The target is ScpB, a subunit of the bacterial SMC-Scp complex: MSFTRNEFGVPQYPEHDARRLFVLLSAIDLLERPTLSAIADLTSHERNTIEPDLQKLQEQFGVVLHKTGTVYRIESWGDVLNKEGVRKYLKA

The starting design is a helical minibinder of 87 residues: SSLREFKRKLGSVLRVFEEIFERNTPNSPEKAGFLFEVVEGGLRRQATTPEYRREVRRFLESVLRLIERNPERYAELRARVEAALRQ

Predicted starting complex, target first:
């Protein structure tokens, strides 16, 4: 099954698809200053969906995120996910 | 989406490249390479009119200028950006 892609080739998974969470996590890992605006620009996820999805990552996959001012960072990936496995969800 | 919005988003991505190059950590070449790998295909798909092709070319030239600050560290990325400019 194929999905649409945004201007950068980032796959646009449907609402409630777990792969949307992995797109966001990979974006935060890639960006030097992952603000909501920067994440939205890269992924084309709507700003109002990003923070709830980040909360799901923390609650359901054990990811620990911290926000300093407007910038997110990954404090811990937890025991379930890893960077190499997750980053593929950004690729065209 | 409009050309104006496309230009804004290209600027946003260029800023990410700038930040990676400014940090210039041992992992920066890998990060820049991966970011380019992510966006390269999409940018090619968007280059359907002279206006969009011009903006993509300007973006690629801007990334190349960042590379020239440390050309030896980014030789692989340079080759890929130059290949994209030939398209």
């Amino acid at each position: 099954m194929s999905f649409t892609r945004n201007e950068f080739g980032v796959p646009q998974y449907p609402e409630h698809d777990a792969r949307r969470l992995f797109v966001l996590l990979s974006a935060i890992d890639l960006l030097e200053r992952p603000t909501l605006s920067a994440i939205a620009d890269l992924t084309s996820h709507e700003r109002n969906t990003i923070e709830p999805d980040l909360q799901k990552l923390q609650e359901q996959f054990g990811v620990v995120l911290h926000k300093t001012g407007t910038v997110y960072r990954i404090e811990s990936w937890g025991d379930v996910l890893n960077k190499e496995g997750v980053r593929k969800y950004l690729k065209a | 989406s409009s050309l104006r919005e496309f230009k804004r988003k290209l600027g946003s991505v260029l800023r990410v490249f700038e930040e990676i190059f400014e940090r210039n950590t041992p992992n920066s070449p890998e990060k820049a390479g991966f970011l380019f790998e992510v966006v390269e295909g999409g940018l090619r798909r968007q280059a359907t009119t002279p206006e969009y092709r011009r903006e993509v070319r300007r973006f690629l030239e801007s990334v190349l200028r960042l590379i020239e600050r440390n050309p030896e560290r980014y030789a692989e990325l340079r080759a890929r950006v130059e290949a994209a400019l030939r398209q």

The binder meets the target with its first two helices. At one end of the site, a target loop presents E7 and F8, and binder residues K9, V13, V39 and L43 gather around the F8 ring. Nearby, target D41 pairs with binder R8 and hydrogen-bonds to binder S12. At the other end, target L30 closes a helix and leads into the loop of L31, E32 and R33, a stretch that both binder helices touch. Another target helix offers R87, L90 and K91 to the binder's second helix.

All structures and binding effects described here are predictions, not measurements. Each candidate is compared with its parent, the best design up to that point, and every substitution is in the binder.

## Candidate 1: K31W

With K31W in place, predicted binding is weaker than for the parent. Binder K31, on the second helix, rests against target L30 and forms a salt bridge with target E32. Lysine can do both because its charge sits at the end of a flexible hydrocarbon chain. Tryptophan is bulky and neutral, so it cannot keep the bridge, though the variant cannot be placed reliably enough to show what it does instead. K31 stays.

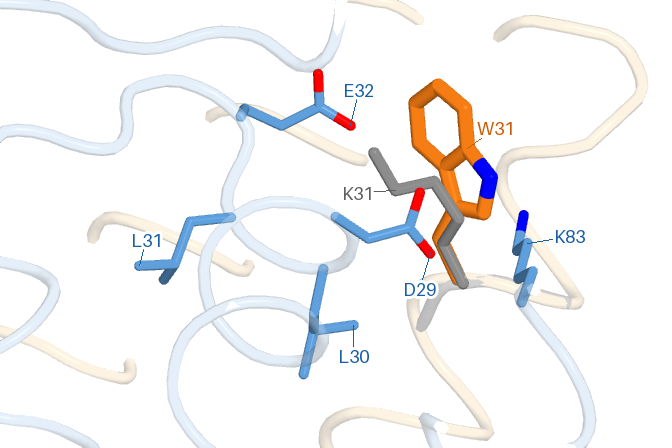
K31W laid onto the parent's pose, with the old side chain in gray, the new one in orange, and target residues including L30 and E32 in blue. These views use one predicted model apiece and draw its polar contacts as dashes; some don't hold up in repeat predictions, and the text doesn't count them.

## Candidate 2: E19R

For the E19R variant, computed affinity improves greatly. Position 19, on the binder's first helix, lies against target E32 and R33 both before and after, so the contacts alone do not explain the gain. One plausible reading is electrostatic: a negative charge beside E32 becomes a positive one, and this may outweigh any repulsion from R33. E19R is carried forward.

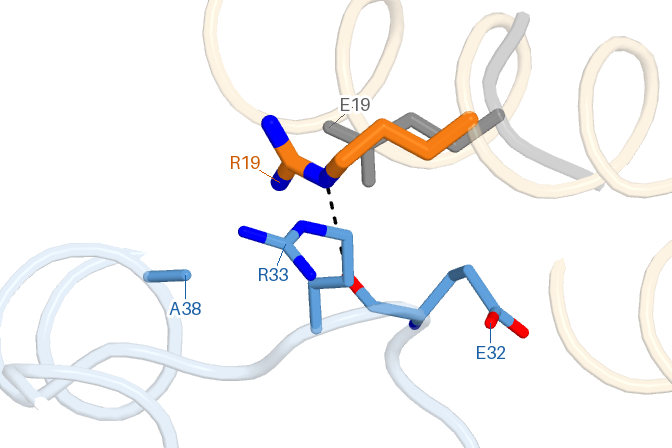
E19R with target E32, R33 and A38.

## Candidate 3: K31Y

The predicted effect of K31Y on affinity is strongly detrimental. Tyrosine can hydrogen-bond through its hydroxyl, but it has no positive charge to offer target E32, and its rigid ring cannot bend as lysine does. Either difference could matter, and the modelled complex is too uncertain to tell them apart. The parent is kept.

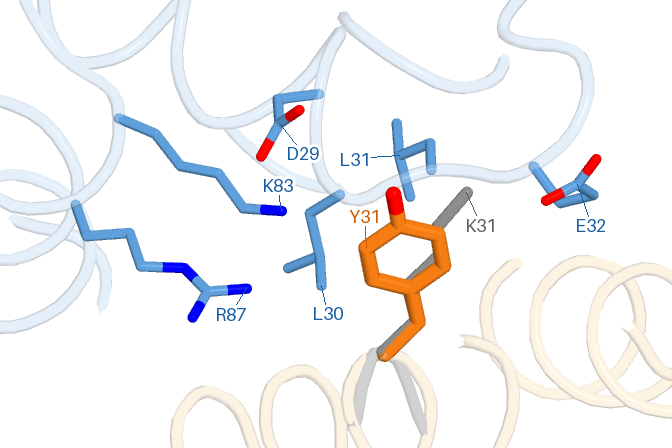
K31Y laid onto the parent's pose, near target L30, E32, K83 and R87.

## Candidate 4: V16Q

V16Q is expected to make a far better binder than the parent. Valine at this first-helix position touches only target L31. Glutamine keeps that contact, extends to target R33, and hydrogen-bonds to the backbone of E32 and R33. Loops often leave backbone groups free to accept a partner, and an amide long enough to reach them probably accounts for the gain.

Elsewhere, binder K9 gains a hydrogen bond to target S44, and binder V38 now meets target L30. V16Q joins E19R in the parent.

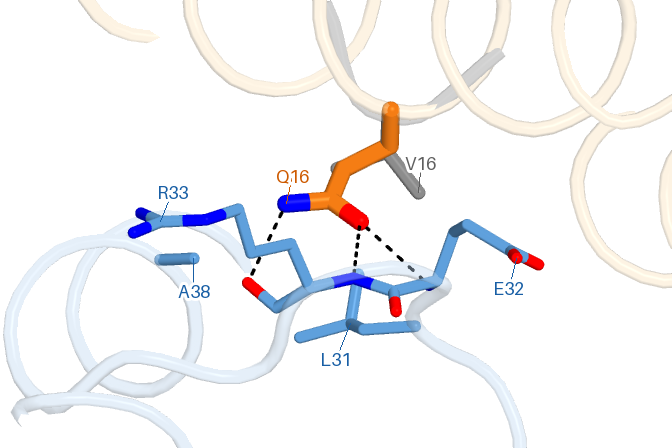
V16Q with target L31, E32, R33 and A38.

## Candidate 5: K31M

The K31M variant's modelled affinity for the target decreases sharply. In this parent, the contact made by binder K31 is its salt bridge to target E32. Methionine is a useful comparison because it is unbranched and flexible like lysine, yet neutral. No dependable arrangement of the complex emerges, but the result suggests that losing the charge is costly even without an aromatic ring to accommodate. The substitution is dropped.

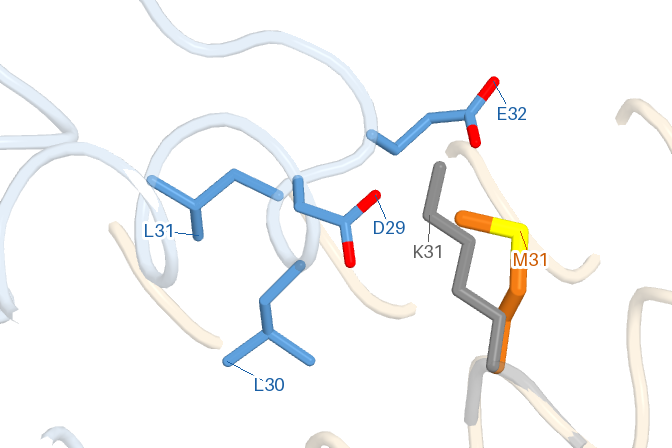
K31M beside target D29, L30, L31 and E32.

## Candidate 6: K9M

Predicted affinity following K9M turns out much lower. Binder K9, on the first helix, lies along target E7, F8 and D41, with a salt bridge to E7 and a hydrogen bond to target S44. Methionine lacks the amino group behind those polar interactions. It is tempting to blame their loss, but the variant's position on the target is uncertain, and a single replacement cannot establish which property of a residue matters. The parent retains K9.

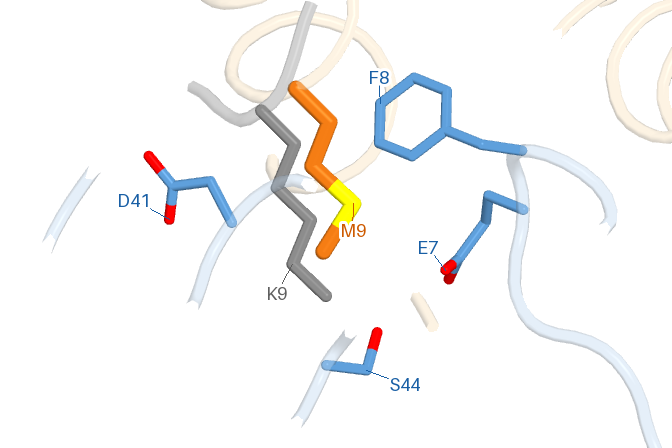
K9M with target E7, F8, D41 and S44.

## Candidate 7: K31V

With K31V in place, binding is computed to be far weaker than for the parent. Valine has neither the reach nor the charge to pair with target E32, and its branching near the backbone is a poor fit for a helix. Again there is no trustworthy bound structure. Since large, flexible and small neutral residues all fare worse here, the missing charge is the simplest shared explanation. K31 remains.

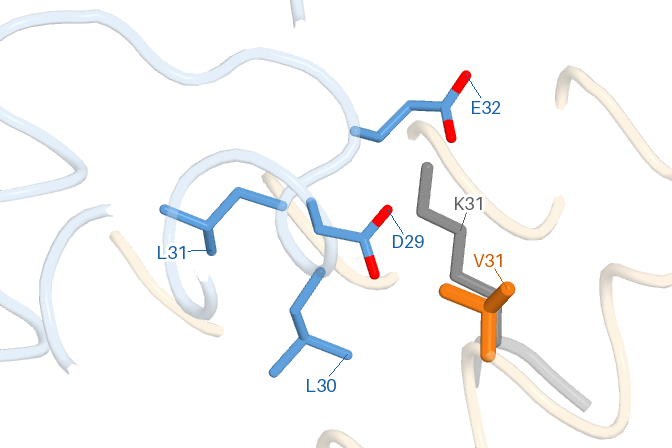
K31V and the target stretch from D29 to E32.

## Candidate 8: F34E/V39I

For the F34E/V39I variant, predicted affinity improves. Both positions are on the binder's second helix. F34 leans on target L30 and R87, whereas glutamate gives up L30 and forms a salt bridge with R87. At position 39, isoleucine adds a carbon and touches target F8 just as valine does.

A more polar residue near R87 and a fuller fit around F8 are both reasonable explanations, and this candidate alone cannot separate them. Both substitutions are carried forward.

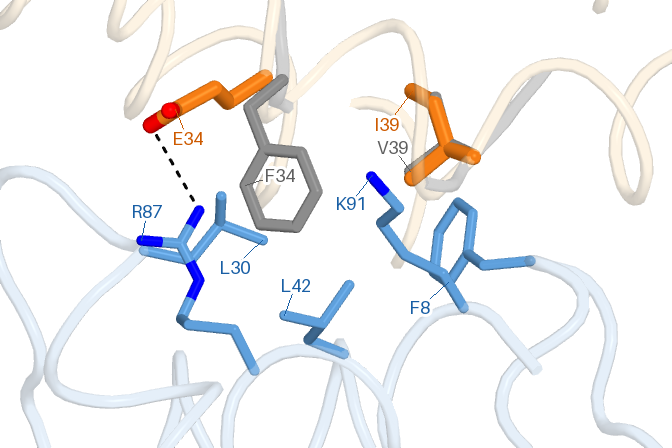
F34E/V39I with target residues including F8, L30 and R87.

## Candidate 9: S12N/K31Y

The modelled effect of S12N/K31Y is severely detrimental. On the first helix, asparagine preserves the hydrogen bond from binder position 12 to target D41 but loses serine's close packing there. In this parent, binder K31 lies against target E32, pairs with its charge, and hydrogen-bonds to the backbone of target D29. Tyrosine loses all of this and only grazes target R87.

K31Y was very damaging by itself in an earlier parent, so it could account for this result, leaving the effect of S12N unknown. Neither is kept.

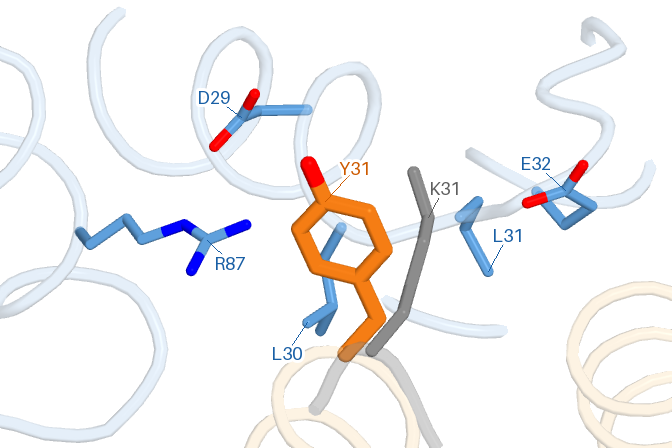
The K31Y substitution with target D29, L30, L31, E32 and R87.

## Candidate 10: I39V

I39V gives a binder predicted to be on par with the parent. Either side chain contacts target F8, and the extra carbon seems to matter little. This reversal also helps interpret candidate 8: with valine restored and E34 still present, the advantage survives, which points to F34E as its main source. The parent continues with I39.

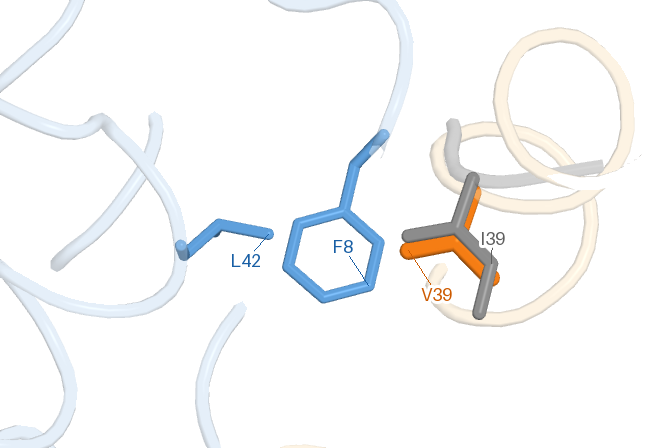
I39V next to target F8 and L42.

## Candidate 11: K9L

The K9L variant's computed affinity is maintained. Leucine gives up the salt bridge to target E7 while fitting against E7, F8 and D41. A positive charge at binder position 9 therefore appears dispensable, at least in this parent, and lost charge alone is a poor explanation for K9M. Leucine's shape may suit the surface better than methionine's, or the different parents may matter; the contacts do not settle it. K9 is retained.

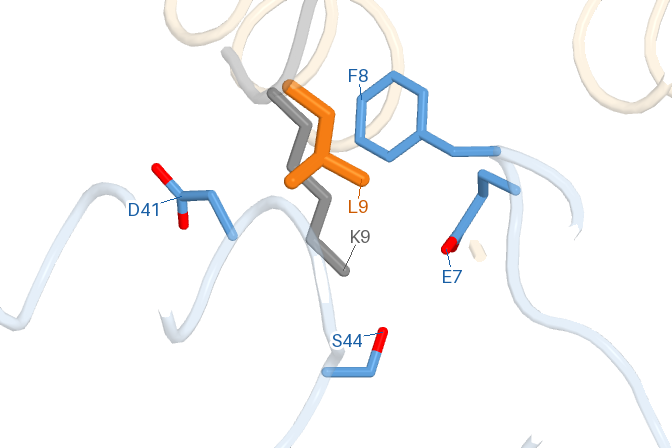
K9L among target E7, F8, D41 and S44.

## Candidate 12: E34K

Expected affinity following E34K is essentially unchanged. The salt bridge from binder E34 to target R87 disappears, and lysine puts a like charge near that arginine. If the bridge were driving binding, this reversal should hurt. A better inference is that position 34 prefers a flexible polar residue of either charge to phenylalanine, perhaps because such side chains can turn toward water. E34 stays in the parent.

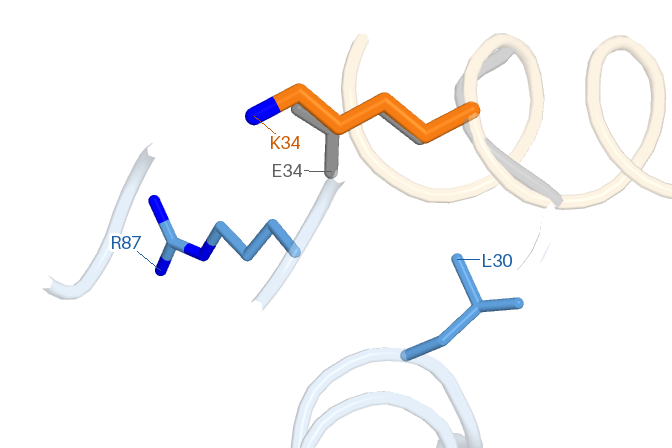
E34K with target L30 and R87.

## Candidate 13: E34F/E37D

With E34F/E37D in place, modelled binding is weaker than for the parent. Phenylalanine at binder position 34 again rests on target L30 and R87, replacing the salt bridge. One helical turn along, binder E37 pairs with target K91, but the shorter aspartate scarcely reaches it.

The decline agrees with the earlier evidence against F34. Shortening E37 may add to it, but no candidate tests that substitution alone. Both are set aside.

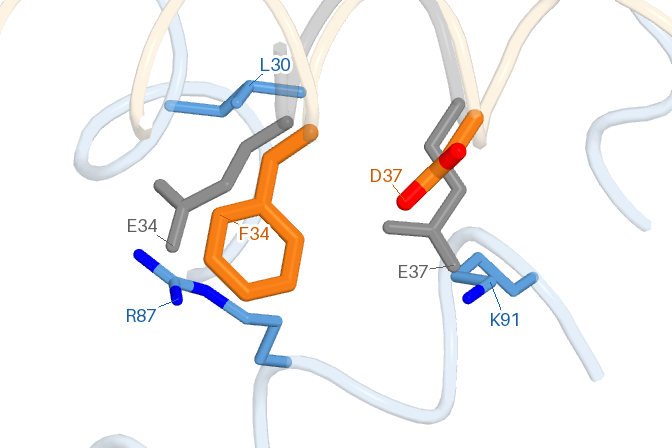
E34F/E37D with target L30, R87 and K91.

## Candidate 14: V13F

For the V13F variant, predicted affinity declines. Binder V13, on the first helix, sits against target F8. Phenylalanine keeps that contact and reaches target L42, and binder F6 also comes to touch F8. Meanwhile, binder S12 loses its packing against target D41. The larger ring may be nudging the helix out of an already snug fit, so that the added contacts bring no net benefit. V13 is kept.

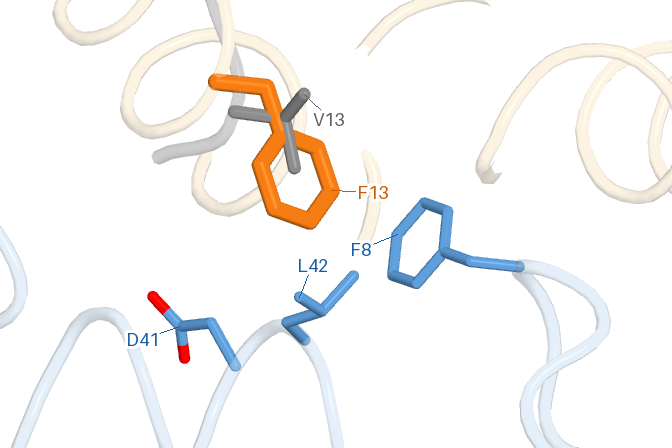
V13F with target F8, D41 and L42.

## Candidate 15: G42Y

The computed effect of G42Y on affinity is detrimental. Binder G42, on the second helix, only brushes the target loop at E7, F8 and G9. Tyrosine lies firmly against E7 and F8, and binder R45 gains a hydrogen bond to the backbone of E7.

The apparent costs fall on the first helix. Binder F6 leaves target E7, binder S12 loses both its hydrogen bond and its packing with target D41, and binder E5 brings a like charge near D41. Filling the space beside the loop seems to shift the binder as a whole. The parent keeps G42.

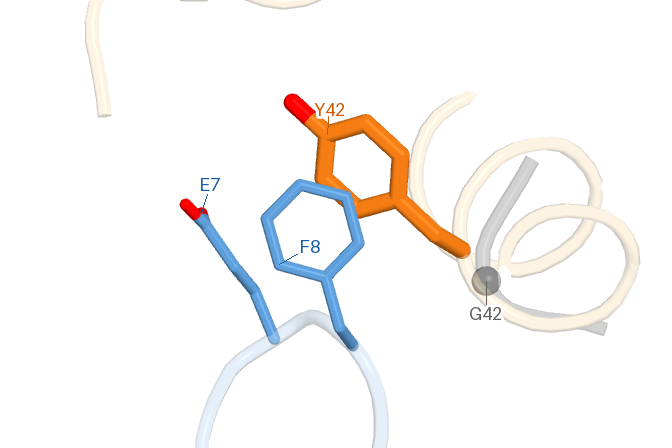
G42Y with target E7 and F8, the parent laid onto the variant's pose.

## Candidate 16: Y52F

Y52F is predicted to bind about as well as the parent. Position 52 is on the binder's third helix, and neither residue makes a lasting contact with the target. Removing a hydroxyl away from the interface would be expected to do little as long as the fold holds. Y52 remains.

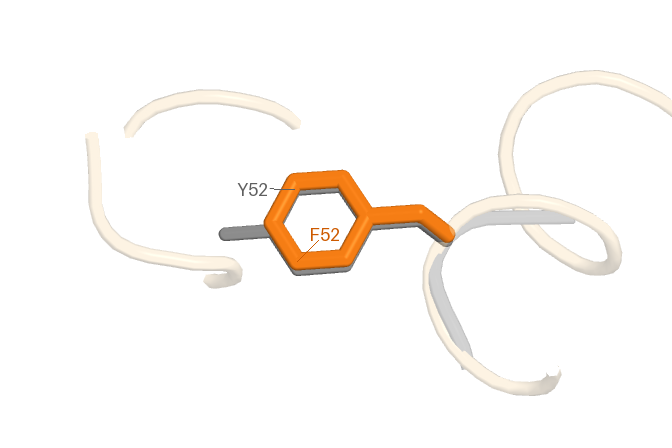
Y52F, with no target residue close enough to be drawn.

## Candidate 17: L10V

The L10V variant's modelled affinity is maintained. Although binder L10 is next to K9 on the first helix, it makes only glancing contact with target F8, as does valine. Consecutive residues in a helix point about 100 degrees apart, so the neighbor of an interface residue can have little part in binding. The parent is unchanged.

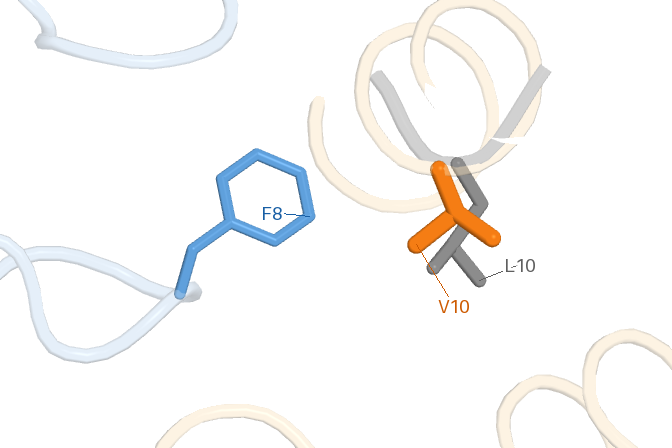
L10V near target F8.

## The best design and what the target favors

The best design overall is candidate 8, which carries V16Q/E19R/F34E/V39I relative to the start: SSLREFKRKLGSVLRQFERIFERNTPNSPEKAGELFEVIEGGLRRQATTPEYRREVRRFLESVLRLIERNPERYAELRARVEAALRQ

It is predicted to bind far better than the starting design, and its interface is modelled with confidence.

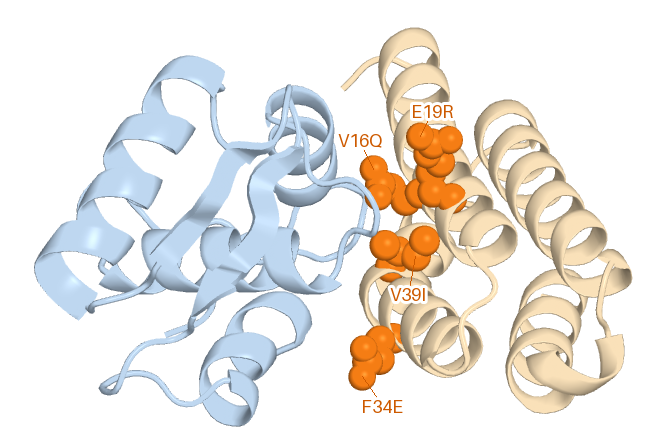
The whole final complex, with the target in pale blue, the binder in pale orange, and side chains that differ from the start as orange spheres.

The predictions favor a binder that complements the target's D29 to R33 stretch with polar groups. Keep lysine at binder position 31, where it reaches target E32 and the D29 backbone; every neutral replacement tried fares worse. Glutamine at 16 can hydrogen-bond to the loop's backbone, and arginine is much preferred to glutamate at 19. Binder I20 and R23 also meet target E32, while binder L35 and V38 cover target L30, though these positions are untested.

Around target F8, the predictions favor modest aliphatic side chains: valine at binder position 13, valine or isoleucine at 39, and room left by glycine at 42. Avoid phenylalanine at 13 and tyrosine at 42, both of which disturb the contact between binder S12 and target D41. Position 9 accepts lysine or leucine, while methionine fares badly.

Facing target R87 and K91, the predictions favor glutamate or lysine over phenylalanine at binder position 34, and glutamate is the cautious choice at 37 because it reaches K91. Conservative substitutions at binder positions 10 and 52, at the edge of the interface and outside it, are expected to make little difference.